Scientist: What surface does the binder cover on this target, the STY4534 family ICE replication protein from Gammaproteobacteria?

Colleague: Mostly exposed strands, with neighbouring loops and part of a helix. Every structure and binding effect here is computed, not measured.

Scientist: The target sequence is: MKNQQTQKTYFNLHTTGIGYLNDIREVTPKKGNAFIACRIAALVGDSNDPEYRFFDCNIAGTDTEKLIKRCEPAVKDEKKVLISFVMADLWFDTFTYASDNKYHKKGETGVSLKGRLIRIKSIKIDGELKYSEKAESNNPTE

The starting minibinder, in which all replacements are made, is: SLVEEAFVEQIGDEYRFYVRYKKGLTEAEIERLKKEFVAAAEEIAEEMGLEIEAFVAGYEGGHFVLRAIMRR

Co-folded model of the target and the binder:
Amino acid sequence: MKNQQTQKTYFNLHTTGIGYLNDIREVTPKKGNAFIACRIAALVGDSNDPEYRFFDCNIAGTDTEKLIKRCEPAVKDEKKVLISFVMADLWFDTFTYASDNKYHKKGETGVSLKGRLIRIKSIKIDGELKYSEKAESNNPTE
Amino acid sequence: SLVEEAFVEQIGDEYRFYVRYKKGLTEAEIERLKKEFVAAAEEIAEEMGLEIEAFVAGYEGGHFVLRAIMRR
Repeated sequence: MKNQQTQKTYFNLHTTGIGYLNDIREVTPKKGNAFIACRIAALVGDSNDPEYRFFDCNIAGTDTEKLIKRCEPAVKDEKKVLISFVMADLWFDTFTYASDNKYHKKGETGVSLKGRLIRIKSIKIDGELKYSEKAESNNPTE
Repeated sequence: SLVEEAFVEQIGDEYRFYVRYKKGLTEAEIERLKKEFVAAAEEIAEEMGLEIEAFVAGYEGGHFVLRAIMRR
């Protein structure tokens, strides 16, 4: 009788980019496990005049979570945390604005772009490189 | 008091109990405030006939913030 191990495989719908890391938060549902979430202000367009595209992300995987937690003091101190990232799945939710603000009226539908942050390739804090996947691979003394 | 701002808001069918605290909290203060927040959120949920779905902890502009997500 043949003894085969079944391995789970996943379809890869991945989005990569560079963006500012914000709003690191811990979510504790009444049902289910706690998880870390964040917002990424991804840079879009001309590097001399970029636009932002916002993504609300859950953090996937222990290594990614550790890296995000290492950034928490910098985000708390309002430093600029720039990450090179891979986000999986990409979906959206809709919501209704509960009140008027500068850009939207009460009752208007808003959109939240969402993803699972599965990988961080590099981290700069206030312009200084603090983490790089390549440096970890080539020189793991730290 | 360590509270800077606190309120309950409704967004559609979702209610949020929100508290933003002063900057410079110690870890001990944060742990104490989390416990006090949970107790307060449970009281609010009971009074308003709501169920708590989640607690959220994080920072906004350097201020520690707690939220309870609730629904009727």

What happens with glycine 58 to aspartate?

Colleague: It is predicted to weaken binding greatly. Gly58, in the binder's third strand, just brushes target Ile24 and Arg25, and the variant has no reliable placement. A charged side chain may fit poorly there.

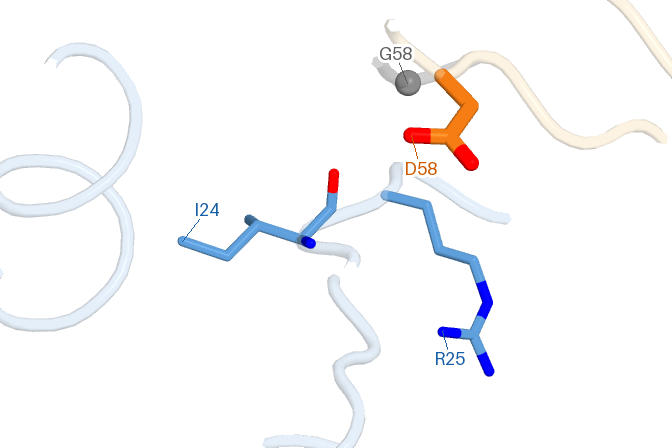
Glycine 58 to aspartate by target Ile24 and Arg25, with old side chains gray, new ones orange and target residues blue. Each close-up shows one of several predicted models, with close polar atoms joined by dashes; the text counts only contacts that most of the models share.

Scientist: And alanine 57 to tyrosine, next door?

Colleague: That ranks lower. Both residues make a backbone hydrogen bond with target Glu26, so the ring seems to add bulk without gaining a partner.

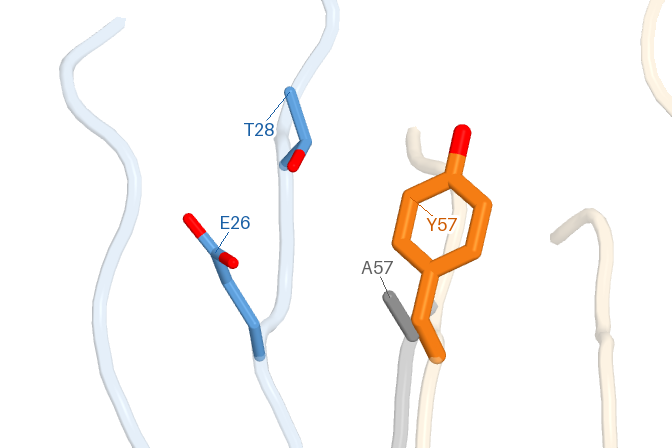
Alanine 57 to tyrosine, with target Glu26 and Thr28.

Scientist: What about lysine 23 to tyrosine, valine 56 to methionine and tyrosine 59 to isoleucine together?

Colleague: The modelled interface deteriorates sharply. Originally, the binder's loop residue Lys23 forms a salt bridge with target Glu78, Val56 rests on target Arg25 and Val27, and Tyr59 lies against target Lys76. The variant has no dependable pose, and no single replacement can be blamed.

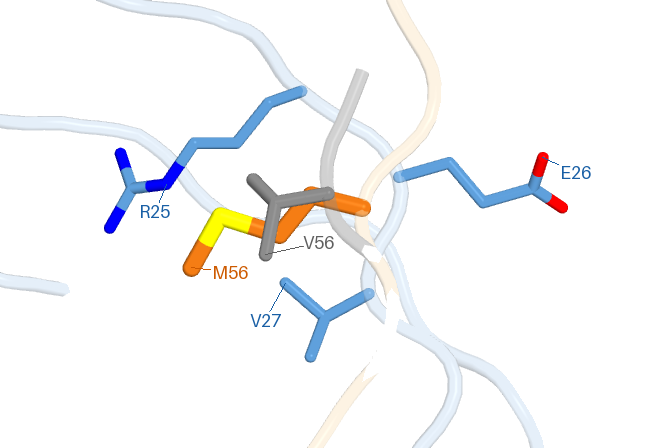
Valine 56 to methionine, with target Arg25, Glu26 and Val27.

Scientist: Tyrosine 59 to leucine, alone?

Colleague: It ranks far lower, again without a trustworthy pose. Leucine probably cannot match the broad face that the ring offers to Lys76 on the target's helix.

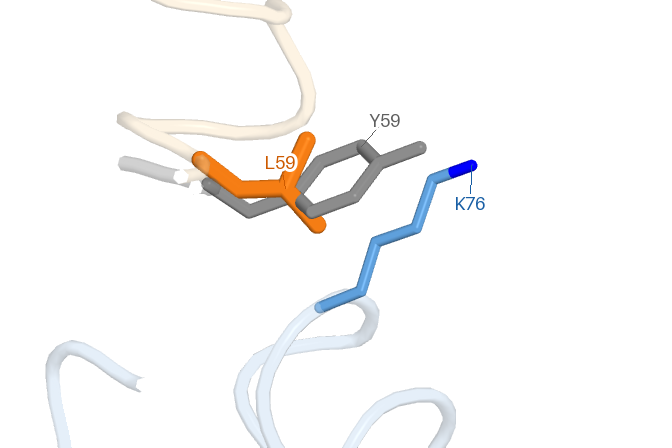
Tyrosine 59 to leucine, with target Lys76.

Scientist: Alanine 54 to methionine?

Colleague: The ranking is essentially unchanged. Either residue only grazes the target from Val27 to Lys30, so the longer chain apparently adds little. The starting design remains the current lead.

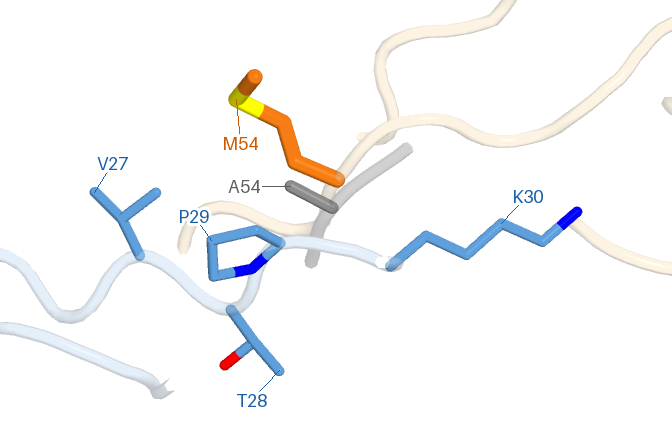
Alanine 54 to methionine, with target Val27, Thr28, Pro29 and Lys30.

Scientist: Suppose a step combines isoleucine 11 to phenylalanine, alanine 57 to arginine and glycine 58 to serine.

Colleague: That is expected to enhance affinity, and all three are carried forward. In the binder's first strand, Ile11 skims target Thr96, whereas Phe11 leans on target Phe95. Arg57 keeps the backbone bond to target Glu26, lies along that residue, and forms salt bridges with it and target Glu72. Ser58 settles against target Arg25. Aromatic packing and charge pairing could both help, but this step cannot divide the credit.

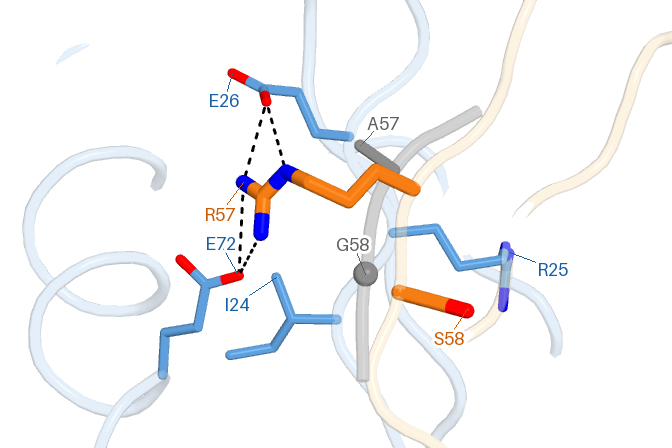
Alanine 57 to arginine and glycine 58 to serine, with target Ile24, Arg25, Glu26 and Glu72.

Scientist: From there, glutamate 60 to glutamine?

Colleague: The modelled interface improves, making this the current lead. Glu60 sits near target Asp23, negative beside negative. Neutral Gln60 touches that aspartate and hydrogen bonds to it, plausibly turning repulsion into attraction. Elsewhere, binder Phe7 meets target Asn101, and binder Val8 gains packing and a backbone bond with target Ala98, although binder Ile52 leaves target Lys30.

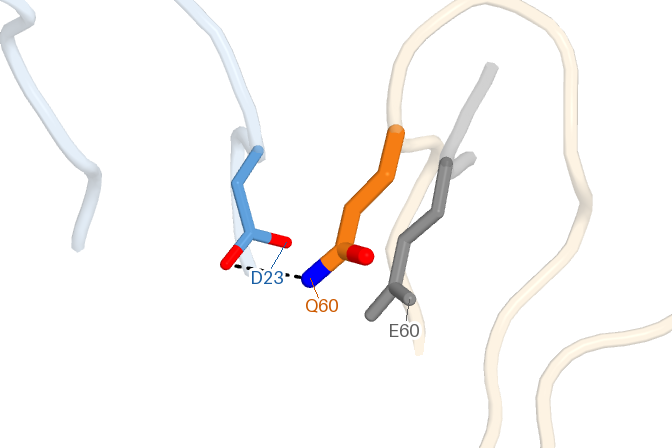
Glutamate 60 to glutamine, with target Asp23.

Scientist: How does arginine 57 to lysine compare?

Colleague: It is predicted to bind more weakly. Lysine keeps the contacts with target Glu26 but loses the salt bridge to Glu72. Binder Phe7, Glu9 and Phe11 also lose some packing. Arginine's longer reach and wider charged tip may be what lets it span both glutamates.

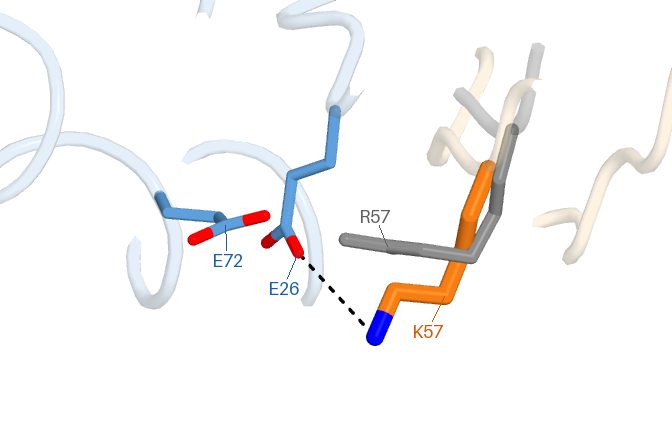
Arginine 57 to lysine, with target Glu26 and Glu72.

Scientist: Glycine 61 to aspartate?

Colleague: The variant ranks lower. This binder loop position only brushes target Glu78, and aspartate adds just a glancing touch on target Asn22. Nearby negative charge or lost loop flexibility could be responsible, but the contacts don't settle it.

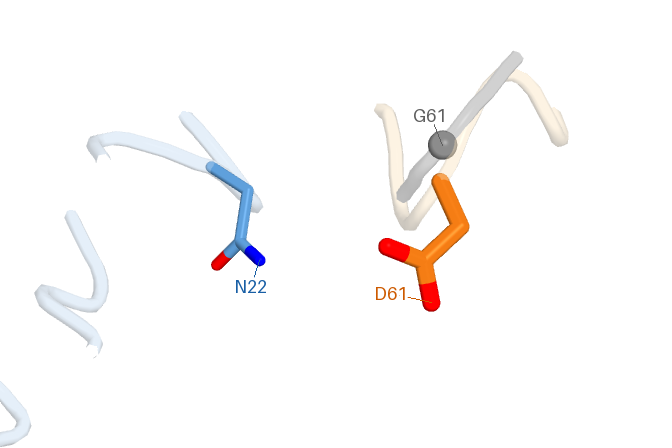
Glycine 61 to aspartate, with target Asn22.

Scientist: What does glutamine 10 to glutamate do?

Colleague: It is expected to reduce affinity substantially. Gln10 makes a backbone hydrogen bond with target Thr96, while Glu10 merely grazes target Ala98. Binder Phe7 and Val8 lose their hold on target Asn101 and Ala98, though binder Ile52 returns to target Lys30. Glutamate has the same backbone, so its charge presumably disturbs how the first strand lies.

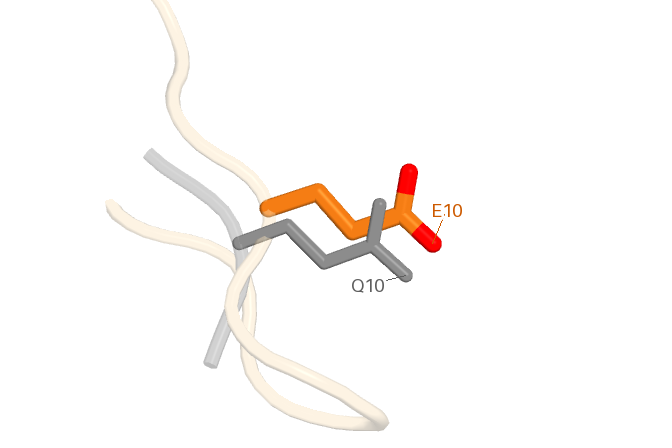
Glutamine 10 to glutamate, with the earlier binder laid onto the new pose.

Scientist: And phenylalanine 11 to aspartate?

Colleague: That is predicted to weaken binding. In the current lead, the ring covers target Asp93 and Phe95. Aspartate keeps no lasting contact, and the same Phe7 and Val8 contacts disappear. A small acid seems ill suited to a patch that is aromatic and already acidic.

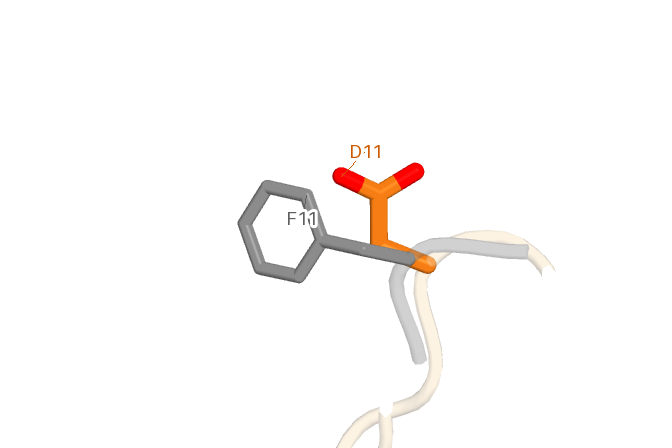
Phenylalanine 11 to aspartate, with the earlier binder laid onto the new pose.

Scientist: Arginine 57 to tyrosine?

Colleague: The modelled interface deteriorates badly. The salt bridges to target Glu26 and Glu72 vanish along with the backbone bond, leaving tyrosine skimming target Ile24 and Arg25. Binder Glu53 and Phe55 also lose their backbone bonds to target Lys30 and Thr28, suggesting that the paired strands come apart. New contacts from binder Val8 to target Ser99 and binder Gly61 to target Asn22 do not compensate.

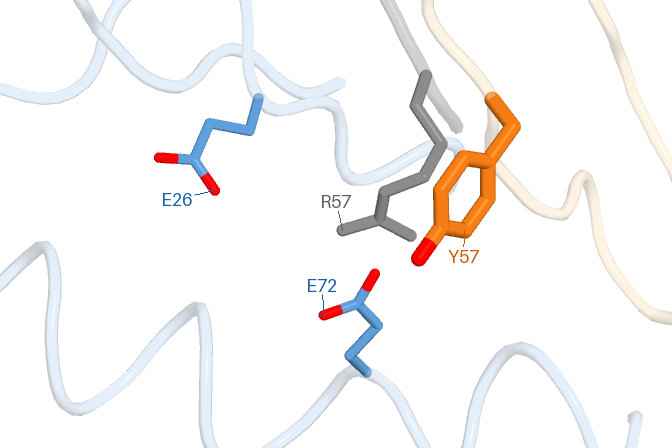
Arginine 57 to tyrosine, with target Glu26 and Glu72.

Scientist: Take phenylalanine 11 to leucine, glutamate 53 to lysine and arginine 67 to phenylalanine together.

Colleague: The combination ranks much lower. Leu11 keeps target Phe95 but not Asp93, and Lys53 retains the backbone bond to target Lys30. In the binder's fourth strand, Arg67 forms a salt bridge with target Asp23, despite lying near the like-charged Arg25, while Phe67 finds no stable partner. Binder Phe7 and Val8 lose contacts again as Ile52 regains its own. Any of the replacements could contribute.

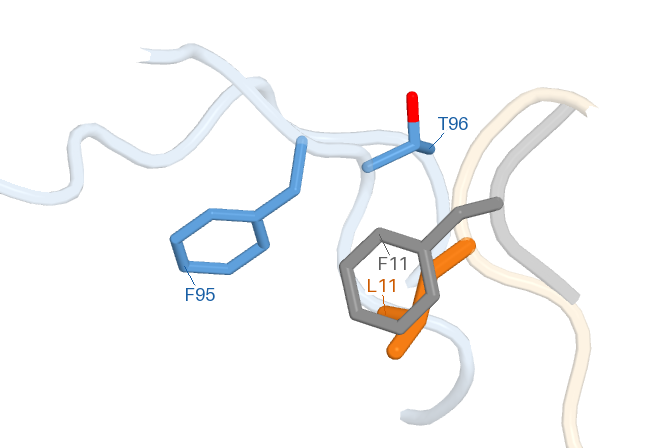
Phenylalanine 11 to leucine by target Phe95 and Thr96, with the earlier binder laid onto the new pose.

Scientist: Valine 56 to tyrosine?

Colleague: It is predicted to bind far more weakly. Both side chains rest on target Arg25 and Val27, so the contacts don't explain the drop. Compact valine may simply fit better.

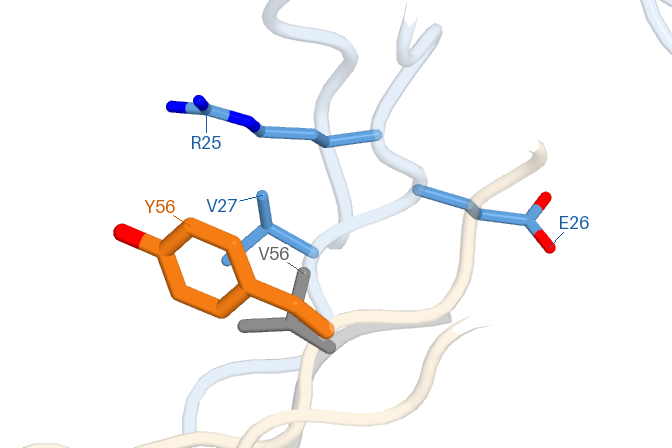
Valine 56 to tyrosine, with target Arg25, Glu26 and Val27.

Scientist: What of valine 8 to arginine, glutamine 10 to glutamate and serine 58 to arginine?

Colleague: A large reduction in affinity is expected, and no credible pose emerges. In the current lead, Val8 bonds through its backbone to target Ala98 and Ser99, Gln10 pairs with target Thr96, and Ser58 hydrogen bonds to target Asp23 while touching Arg25. Glu10 is very costly alone, so the arginines cannot be judged separately.

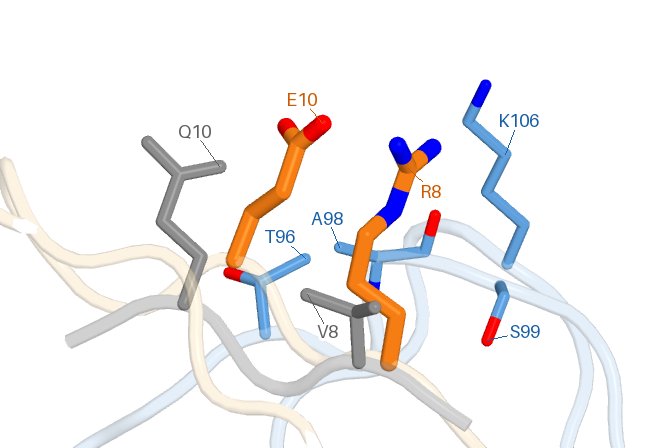
Valine 8 to arginine and glutamine 10 to glutamate, with target Thr96, Ala98, Ser99 and Lys106.

Scientist: Alanine 54 to valine?

Colleague: That ranks far lower, with no reliable placement. Ala54 now nestles against target Pro29. Since methionine is tolerated in the starting design, size alone is an unlikely cause. Valine's branching close to the backbone may crowd the site.

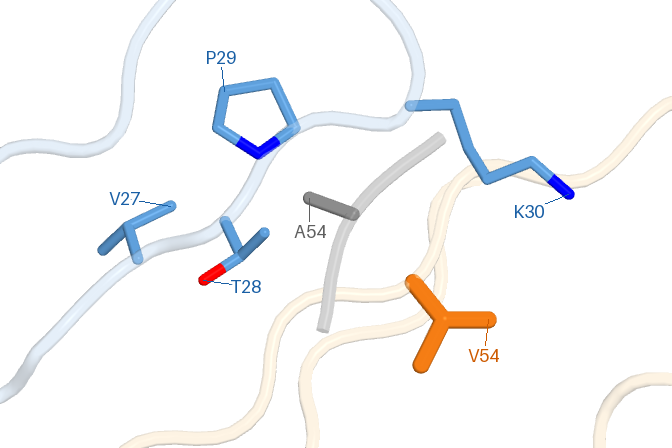
Alanine 54 to valine, with target Val27, Thr28, Pro29 and Lys30.

Scientist: Tyrosine 59 to threonine?

Colleague: Binding is predicted to weaken greatly, and the pose becomes uncertain. Threonine offers a hydroxyl but no ring to lay against target Lys76. Together with leucine, it suggests that the aromatic surface matters.

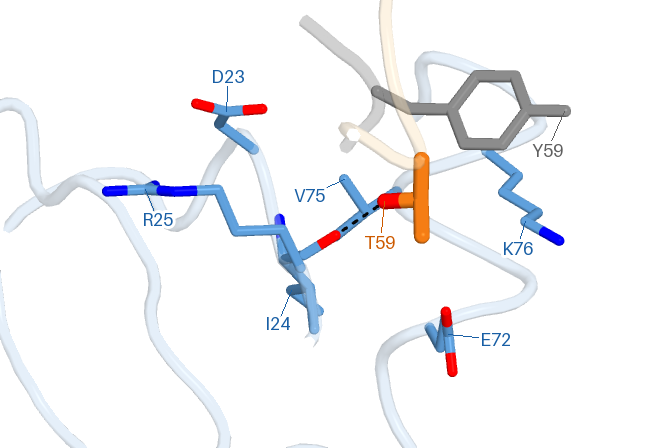
Tyrosine 59 to threonine, with target Asp23, Ile24, Arg25, Glu72, Val75 and Lys76.

Scientist: And phenylalanine 11 back to isoleucine?

Colleague: It ranks lower. Isoleucine reaches target Phe95 but not Asp93, and binder Phe7 and Val8 lose contacts while Ile52 returns to target Lys30. This step isolates a benefit of Phe11, whose wider ring may help seat the first strand.

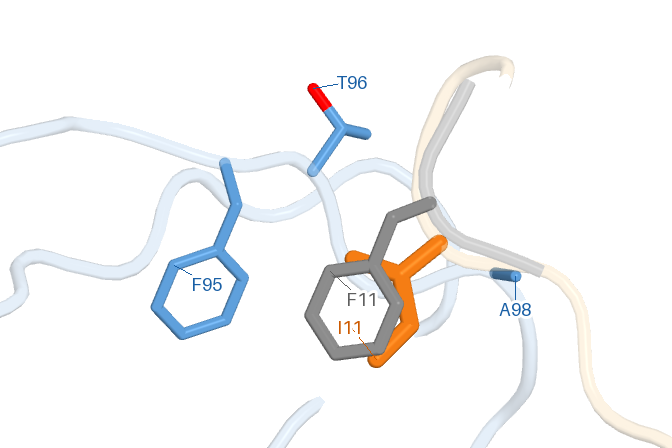
Phenylalanine 11 to isoleucine by target Phe95, Thr96 and Ala98, with the earlier binder laid onto the new pose.

Scientist: Phenylalanine 55 to tyrosine?

Colleague: This is predicted to strengthen binding, and it is kept. The backbone bond to target Thr28 persists, and binder Phe11 gains contact with target Ser112. No partner appears for the new hydroxyl, so the benefit may be indirect.

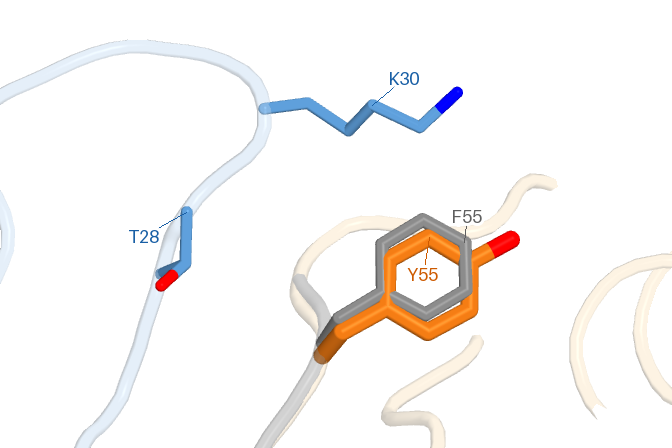
Phenylalanine 55 to tyrosine, with target Thr28 and Lys30.

Scientist: Which design comes out best overall?

Colleague: That one, carrying Phe11, Tyr55, Arg57, Ser58 and Gln60. It ranks far above the start and has a confidently modelled interface, though whether it really binds is unknown.

Its sequence is: SLVEEAFVEQFGDEYRFYVRYKKGLTEAEIERLKKEFVAAAEEIAEEMGLEIEAYVRSYQGGHFVLRAIMRR

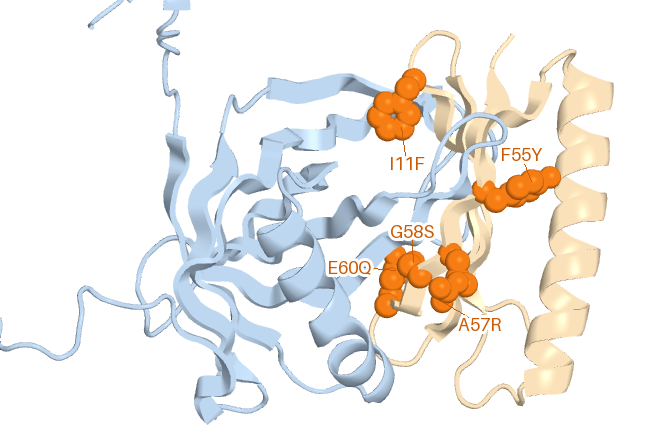
The final complex, with the target pale blue, the binder pale orange and side chains that differ from the start as orange spheres.

Scientist: So what does this target want from a binder?

Colleague: The predictions favor backbone pairing along two stretches. Binder positions 53, 55 and 57 pair with target Lys30, Thr28 and Glu26, while positions 8 and 10 pair with target Ala98 and Thr96.

Among binder side chains, they favor arginine at 57 to span target Glu26 and Glu72, neutral glutamine at 60 beside target Asp23, and glutamine at 10. Rings suit position 11, over target Asp93, Phe95 and Ser112, and position 59, against target Lys76, and tyrosine is preferred at 55. Compact residues fit at 54, 56 and 58. Binder Lys23 and Arg67 supply salt bridges to target Glu78 and Asp23, though neither is tested alone.

In the binder, the predictions argue against acidic residues at 10, 11, 58, 60 and 61, tyrosine at 56 or 57, valine at 54, and giving up the ring at 11 or 59.